Student: What is the target, and where does the binder sit?

Tutor: It is a DUF6431 domain-containing protein from Moorella, possibly just one domain of it. The site covers its N-terminal strand and nearby loops. Every structure and binding outcome here is a computed prediction, with no assay behind it.

Student: The target sequence is: MQLIFYTTVSPEEYCRQGKNFPFPKLDYCPNCRIKVPPQKHGFFDRNAITADFSGRILIRRYYCQYCHTTFSYLPSFCLPHFQYWLE

The starting binder, a nanobody, is: QVQLQESGGGLEQAGDSLRLSCAASGLTSSTYGMGWFRQAPGKEREFVAYINRRGSETYYTNSVKGRFTISRDNAKNTVYLQMNSLKPEDTAVYYCARSMFTVPVVNDYGYDYWGQGTQVTVSS

Co-folded model of the target and the binder:
Amino acid sequence: MQLIFYTTVSPEEYCRQGKNFPFPKLDYCPNCRIKVPPQKHGFFDRNAITADFSGRILIRRYYCQYCHTTFSYLPSFCLPHFQYWLE
Amino acid sequence: QVQLQESGGGLEQAGDSLRLSCAASGLTSSTYGMGWFRQAPGKEREFVAYINRRGSETYYTNSVKGRFTISRDNAKNTVYLQMNSLKPEDTAVYYCARSMFTVPVVNDYGYDYWGQGTQVTVSS
Repeated sequence: MQLIFYTTVSPEEYCRQGKNFPFPKLDYCPNCRIKVPPQKHGFFDRNAITADFSGRILIRRYYCQYCHTTFSYLPSFCLPHFQYWLE
Repeated sequence: QVQLQESGGGLEQAGDSLRLSCAASGLTSSTYGMGWFRQAPGKEREFVAYINRRGSETYYTNSVKGRFTISRDNAKNTVYLQMNSLKPEDTAVYYCARSMFTVPVVNDYGYDYWGQGTQVTVSS
């Protein structure tokens, strides 16, 4: 499961900020919809290739204690129809 | 208990304008952000625009910036999409949706209630 937040921040600037990026706050689990902020669940990195960027980006993960779901929280420059993702 | 109903769709010529409305009933009015999505035939539903609960912040996908304006009238529990300078590429079913979050999410997982959609067709 992936949640994609709107941002105008470039991939380069996103990478520059790393773990200090001000990820927009979440008040709900997107899976079970309980009104409890999901727990931060670390990061993983992935290759990202766009027209103007190639490199590894950090992706925030969350965990919901109530439905036991983990999900990724991606910036909008990673929209699903961008077919530049490399594993 | 929450219901969203889009209206105002129709057949237009390229360059025309059209205003869509999304009437909300239940608890969806001034307490939630709202979004517009669209789905063209054979394509995935895509984000168009978002407005926060107070109407003070708006966000748009790049292909509609400068042409489309999202607005809301919280007294009427209604969200609008003013579509100017229509293009054939704007042809789609337009959906309004209620955001689960106070931040703009651009994929379906961020929205818990959806309208049935209104068809917009733009011919050249």

How do they meet?

Tutor: Mostly through the binder's CDR3 loop, which runs alongside that strand. Numbering is sequential along each chain, with no antibody scheme. Each step alters the best design so far, the parent, and only an improvement replaces it.

Student: The first change is methionine in place of Val106 in CDR3. The valine shares a backbone hydrogen bond with target Ile4 and rests against Ile4 and Tyr6. How would this alter binding?

Tutor: It is predicted to weaken it. Methionine keeps those contacts and reaches target Ser76, but the binder's framework Lys65 loses its hydrogen bond to Tyr6. Branched valine may suit the strand pairing better.

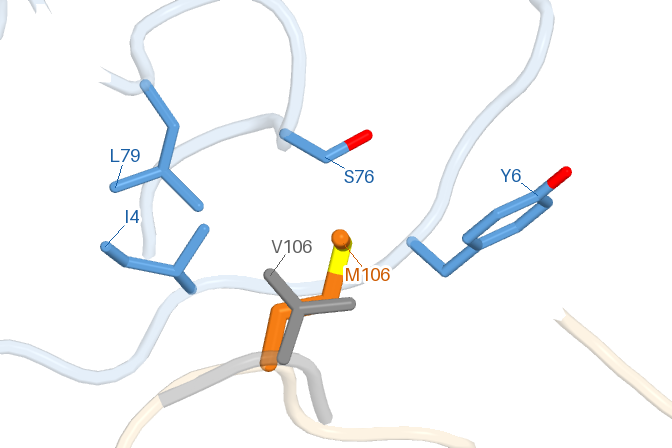
Methionine in place of Val106 near target Ile4, Tyr6 and Ser76, with the old side chain gray, the new one orange and target residues blue. The close-ups each come from a single predicted structure, whose polar contacts are dashed; the text counts only contacts that most of the models share.

Student: Next is methionine in place of Tyr109, a CDR3 residue touching target Met1. What is the net effect?

Tutor: A predicted gain, so Met109 enters the parent. It keeps Met1 and adds target Leu3 and Pro30. A flexible, nonpolar chain probably settles among these hydrophobic groups more easily than a rigid ring.

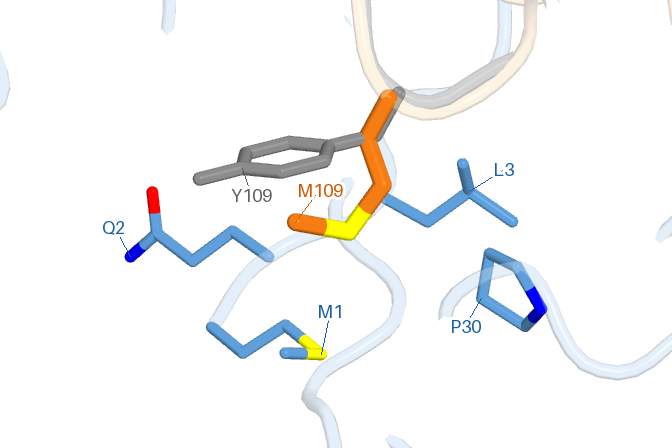
Methionine in place of Tyr109, with target Met1, Leu3 and Pro30.

Student: Now two CDR3 changes: tryptophan in place of Phe101, which contacts target Leu3, Leu26, Tyr28 and Pro30, and tyrosine in place of Pro104, which lies against target Tyr6 and bonds to its backbone. What is expected?

Tutor: Greatly diminished binding, with no reliable placement of the binder. Either larger ring might crowd the interface, but this step cannot say which.

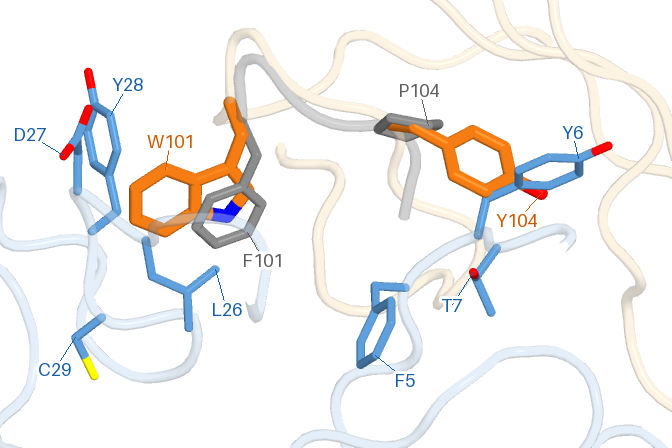
Tryptophan in place of Phe101 and tyrosine in place of Pro104, overlaid on the parent's pose near target Tyr6, Leu26 and Tyr28.

Student: Gly110 in CDR3 only grazes target Leu3. Does methionine in its place weaken or strengthen binding?

Tutor: It sharply weakens predicted binding, and the docking becomes uncertain. There may be no room for a side chain, or the loop may need a backbone shape that glycine permits.

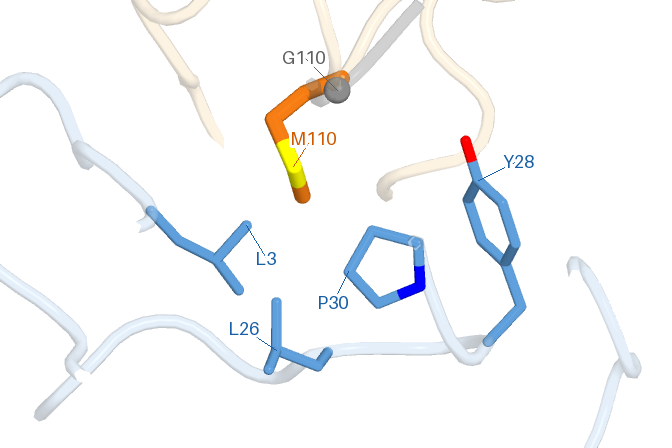
Methionine in place of Gly110, with target Leu3, Leu26 and Pro30.

Student: Take tyrosine in place of Val105, which leans on target Leu3, with isoleucine in place of Val106, the partner of target Ile4 and Tyr6. Is affinity expected to rise?

Tutor: No, a large fall is expected, and no dependable complex emerges. Extra bulk might disrupt the strand pairing, though neither change can be blamed alone.

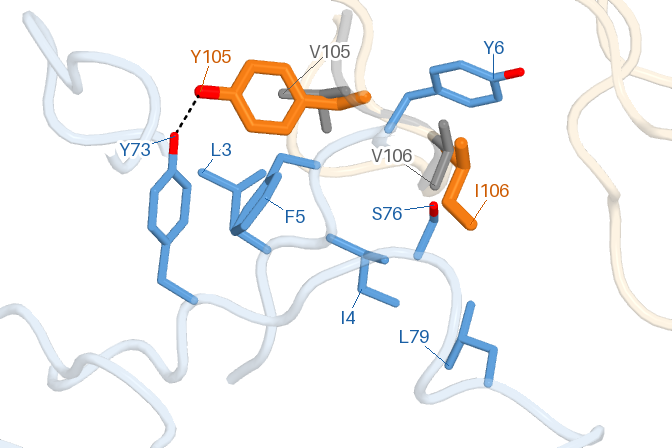
Tyrosine in place of Val105 and isoleucine in place of Val106, with target Leu3, Ile4 and Tyr6.

Student: Asn107 in CDR3 hydrogen-bonds to the backbone of target Gln2 and Ile4 and touches Leu3 and Ile4. Is glycine in its place, with tyrosine back in place of Met109 beside target Met1, Leu3 and Pro30, harmful or helpful?

Tutor: Very harmful in the prediction, leaving the binder's position unresolved. The starting design docks with Tyr109, so suspicion falls mainly on losing the asparagine's amide.

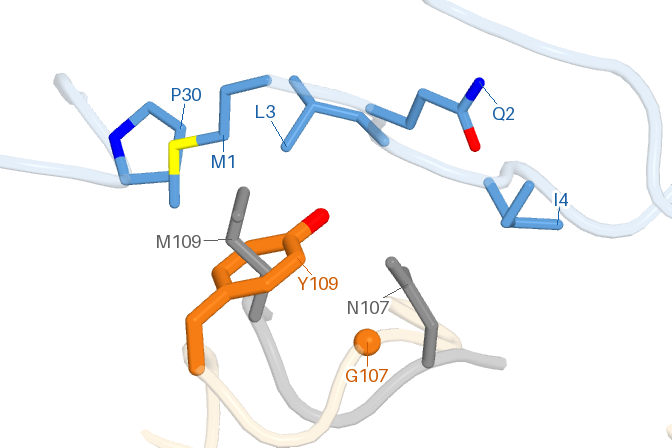
Glycine in place of Asn107 and tyrosine in place of Met109, with target Met1, Gln2, Ile4 and Pro30.

Student: How would tyrosine in place of Gly110, with its faint touch on target Leu3, affect the interaction?

Tutor: It is predicted to weaken it greatly, again without a trustworthy pose. Since flexible methionine and rigid tyrosine fare alike, having a sizable side chain here may be the problem.

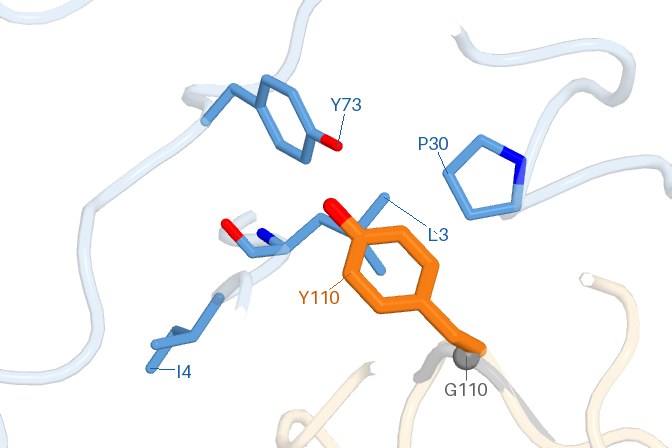
Tyrosine in place of Gly110, overlaid on the parent's pose near target Leu3, Pro30 and Tyr73.

Student: What is the net effect of glycine in place of Met109, which meets target Met1, Leu3 and Pro30?

Tutor: A loss of predicted binding. Glycine leaves Met1 and only brushes Leu3 and Pro30. That suggests methionine contributes its own packing, beyond simply removing the original tyrosine.

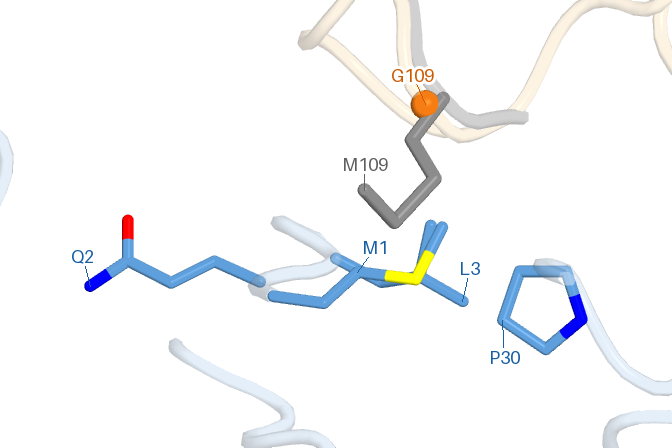
Glycine in place of Met109, with target Met1, Leu3 and Pro30.

Student: Consider histidine in place of Val103, a CDR3 neighbor of target Pro24, and serine in place of Pro104, paired with target Tyr6. What should I expect?

Tutor: Diminished binding is expected. Those contacts survive, His103 hydrogen-bonds to target Tyr73, and binder Tyr111 and Asp112 make backbone hydrogen bonds with target Arg33. However, binder Lys65 releases Tyr6 and binder Met109 leaves Leu3. The new polar bonds may not repay those losses or the loss of proline's stiffness.

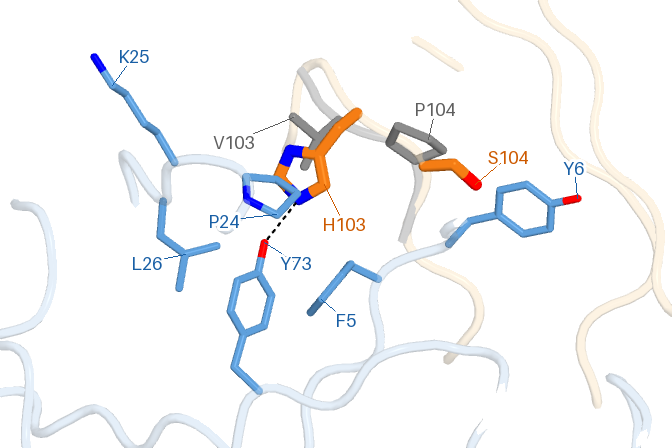
Histidine in place of Val103 and serine in place of Pro104, with target Tyr6, Pro24 and Tyr73.

Student: Next comes leucine in place of Phe101, set among target Leu3, Leu26, Tyr28 and Pro30, with histidine in place of Tyr111, a CDR3 residue skimming target Arg33. Weaker or stronger?

Tutor: Weaker, as modelled. Leu101 retains its other partners but misses Pro30, and His111 makes no lasting contact. Binder Thr102 gains a hydrogen bond to target Asp27, and Met109 reaches target Gln2 and Phe71. Leucine may underfill the patch, although the histidine could also matter.

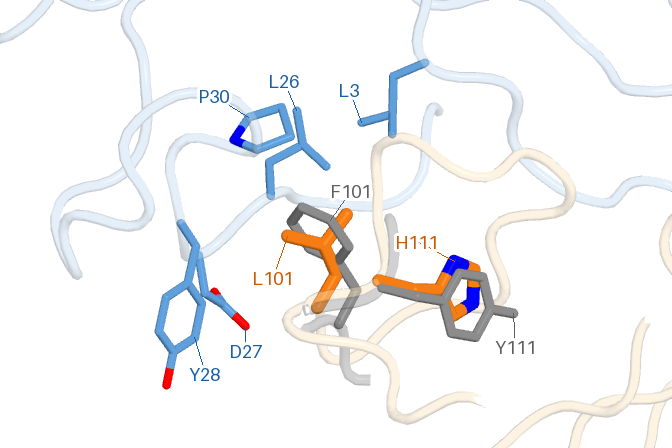
Leucine in place of Phe101 and histidine in place of Tyr111, with target Leu3, Leu26, Tyr28 and Pro30.

Student: Tyr59 in CDR2 rests on target Tyr6, and Asp112 in CDR3 on target Arg33. Is isoleucine in place of Tyr59, with glutamate in place of Asp112, expected to increase affinity?

Tutor: Yes, an increase is expected, and both join the parent. Ile59 still touches Tyr6, while Glu112 forms a salt bridge with Arg33, plausibly through its longer reach. Binder Lys65 loses its hydrogen bond to Tyr6, and Pro104 its packing there. The credit belongs to the pair.

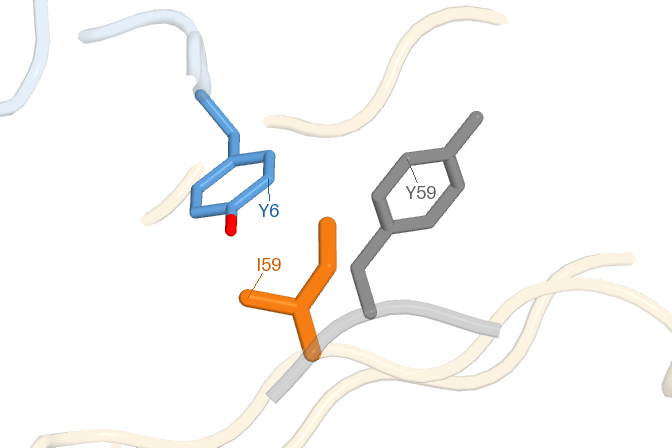
Isoleucine in place of Tyr59, with target Tyr6.

Student: What about glycine in place of Phe101, removing the ring from target Leu3, Leu26, Tyr28 and Pro30, plus glutamate in place of Gly110, close to Leu3? Harmful or helpful?

Tutor: Severely harmful to the predicted complex, and the binder shifts. Gly101 holds no stable contact, while Glu110 touches and hydrogen-bonds to target Tyr73. Binder Met100, Val103 and Pro104 give up their holds on target Pro30, Pro24 and Tyr6. New contacts with target Tyr28, Phe82 and Arg33 do not compensate. Both an emptied hydrophobic patch and a side chain at 110 could contribute.

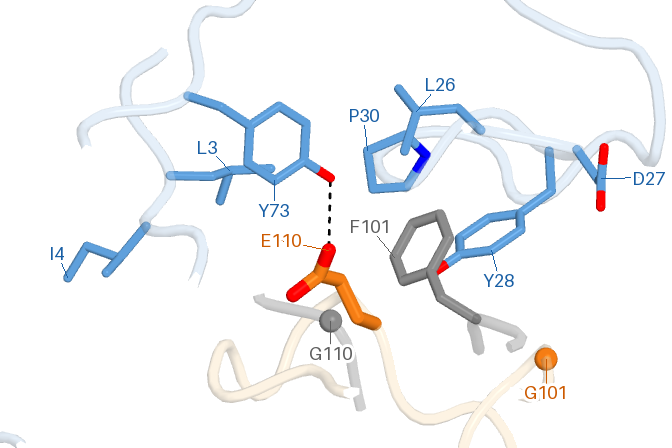
Glycine in place of Phe101 and glutamate in place of Gly110, with target Leu3, Tyr28, Pro30 and Tyr73.

Student: Met100 in CDR3 now lies against target Pro30 and Arg33. How would alanine in its place, with tyrosine in place of the salt-bridging Glu112, alter binding?

Tutor: It is predicted to weaken it. Ala100 scarcely reaches target Tyr28. Tyr112 lies along Arg33 and hydrogen-bonds to the backbone of target Cys29, which apparently cannot offset losing both the charge pair and methionine's packing.

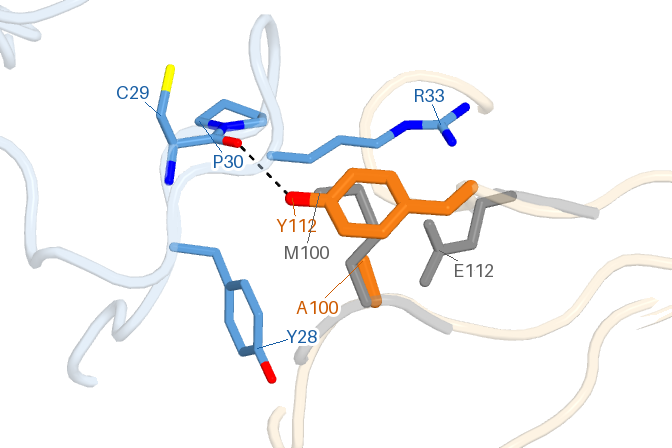
Alanine in place of Met100 and tyrosine in place of Glu112, with target Cys29, Pro30 and Arg33.

Student: In this newer parent, Gly110 still just brushes target Leu3. What is the net effect of tyrosine in its place now?

Tutor: A large predicted loss, with no convincing docking. The gains elsewhere do not seem to make this position more tolerant.

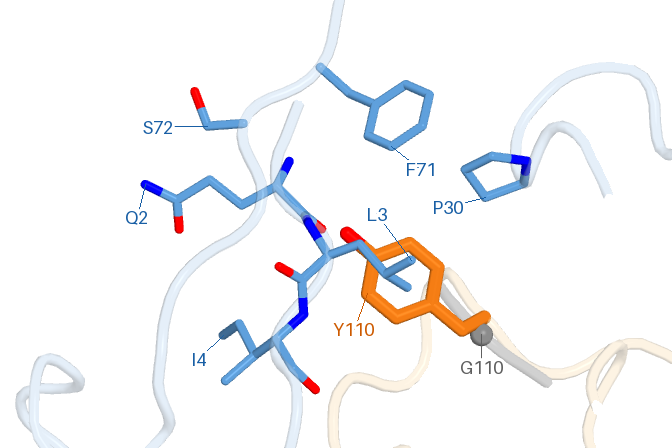
Tyrosine in place of Gly110, overlaid on the parent's pose near target Leu3, Pro30 and Phe71.

Student: What is expected from restoring tyrosine in place of Ile59, beside target Tyr6?

Tutor: Diminished binding is expected. Tyr59 touches Tyr6 and binder Pro104 regains its packing there, but Glu112 loses its salt bridge to Arg33. Isoleucine therefore matters alongside the glutamate, perhaps through how the binder sits. The local contacts do not explain that distant effect.

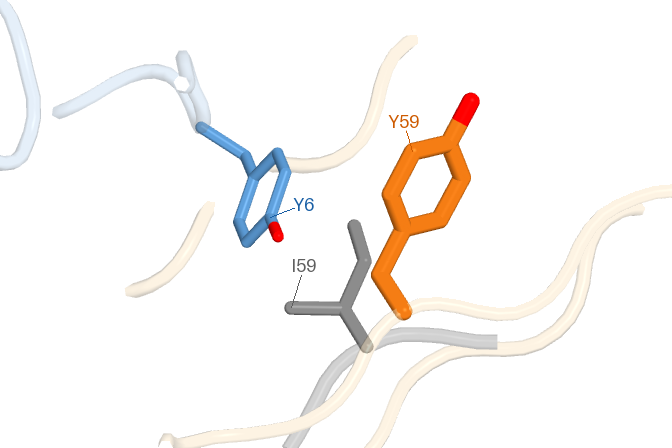
Tyrosine in place of Ile59, with target Tyr6.

Student: Pro104 now offers just its backbone hydrogen bond to target Tyr6. Does tyrosine in its place, alone, weaken or strengthen binding?

Tutor: It greatly weakens predicted binding, and no credible pose remains. The ring may be too bulky, or proline may preshape the loop. This change could account for the earlier loss alongside Trp101, so tryptophan's own effect stays unknown.

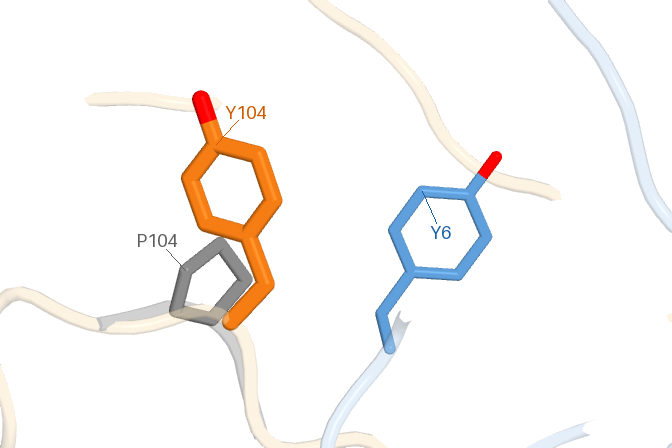
Tyrosine in place of Pro104, with target Tyr6.

Student: Is glycine in place of Asn107 alone expected to raise affinity? The asparagine still bonds to the backbone of target Gln2 and Ile4 and touches Leu3.

Tutor: No, a steep drop is expected. Glycine keeps only a glancing contact with Ile4. With the change isolated, the asparagine looks like an anchor, its amide fastening the loop to the target's main chain.

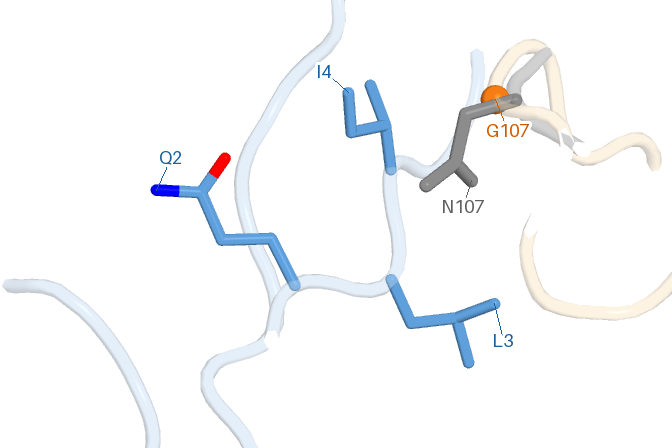
Glycine in place of Asn107, with target Gln2, Leu3 and Ile4.

Student: Take leucine in place of Pro104, bonded to target Tyr6, and phenylalanine in place of Glu112, paired with target Arg33. Harmful or helpful?

Tutor: Strongly harmful, by prediction. Leu104 keeps the backbone bond and adds packing on Tyr6. Phe112 lies against Arg33 and makes a backbone hydrogen bond with it, but the salt bridge is gone and binder Met100 leaves Arg33. Lost charge pairing and a looser loop are both plausible causes.

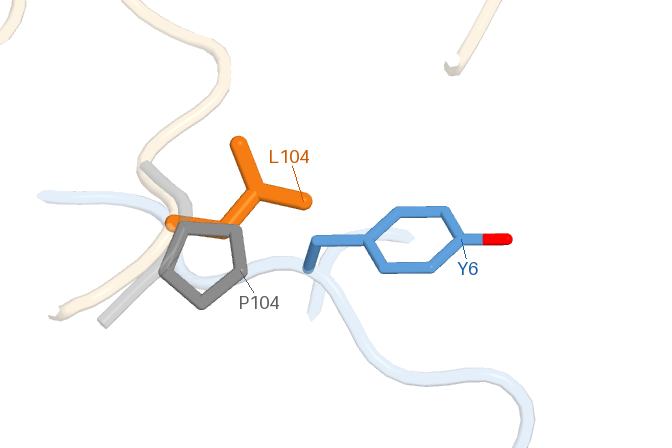
Leucine in place of Pro104, with target Tyr6.

Student: How would binding respond to arginine in place of Phe101, amid target Leu3, Leu26, Tyr28 and Pro30, with phenylalanine in place of Val106, against target Ile4 and Tyr6?

Tutor: It is predicted to weaken drastically, with no well-defined complex. A charge in a hydrophobic patch and a bulky ring beside the strand could each be responsible.

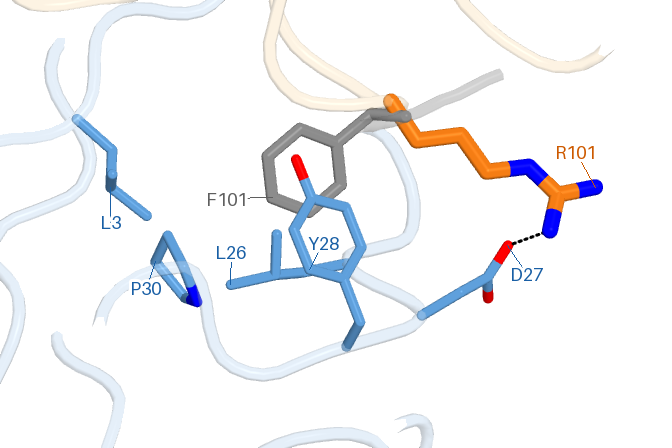
Arginine in place of Phe101, with target Leu3, Leu26, Tyr28 and Pro30.

Student: Which design comes out best overall?

Tutor: The one carrying Ile59, Met109 and Glu112. It has a confidently modelled interface and better predicted binding than the start. Its sequence is: QVQLQESGGGLEQAGDSLRLSCAASGLTSSTYGMGWFRQAPGKEREFVAYINRRGSETIYTNSVKGRFTISRDNAKNTVYLQMNSLKPEDTAVYYCARSMFTVPVVNDMGYEYWGQGTQVTVSS

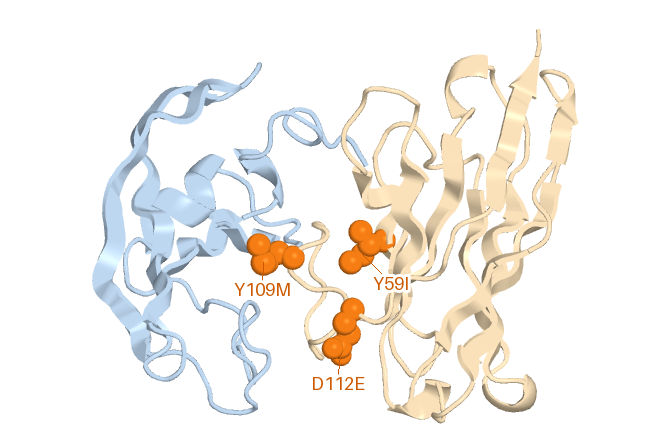
The final complex, with the target pale blue, the binder pale orange and the side chains that differ from the start as orange spheres.

Student: So what does this target want from a binder?

Tutor: The predictions favor a CDR3 that pairs with the target's N-terminal strand, with binder Pro104 and Val106 bonding to its backbone and the amide of Asn107 securing Gln2 and Ile4. They favor hydrophobic cover around target Leu3 and Pro30, from flexible Met109 and the Phe101 ring. Compact Ile59 beside target Tyr6 goes with Glu112 reaching target Arg33. Phe101, Met100, Val103 and Val105 are also worth keeping, though they are changed only in pairs.

The predictions disfavor replacing Gly110, stripping the side chain from 107 or 109, and adding bulk at 104 or 106. New contacts alone are no guide, since several variants gain them and still lose predicted binding.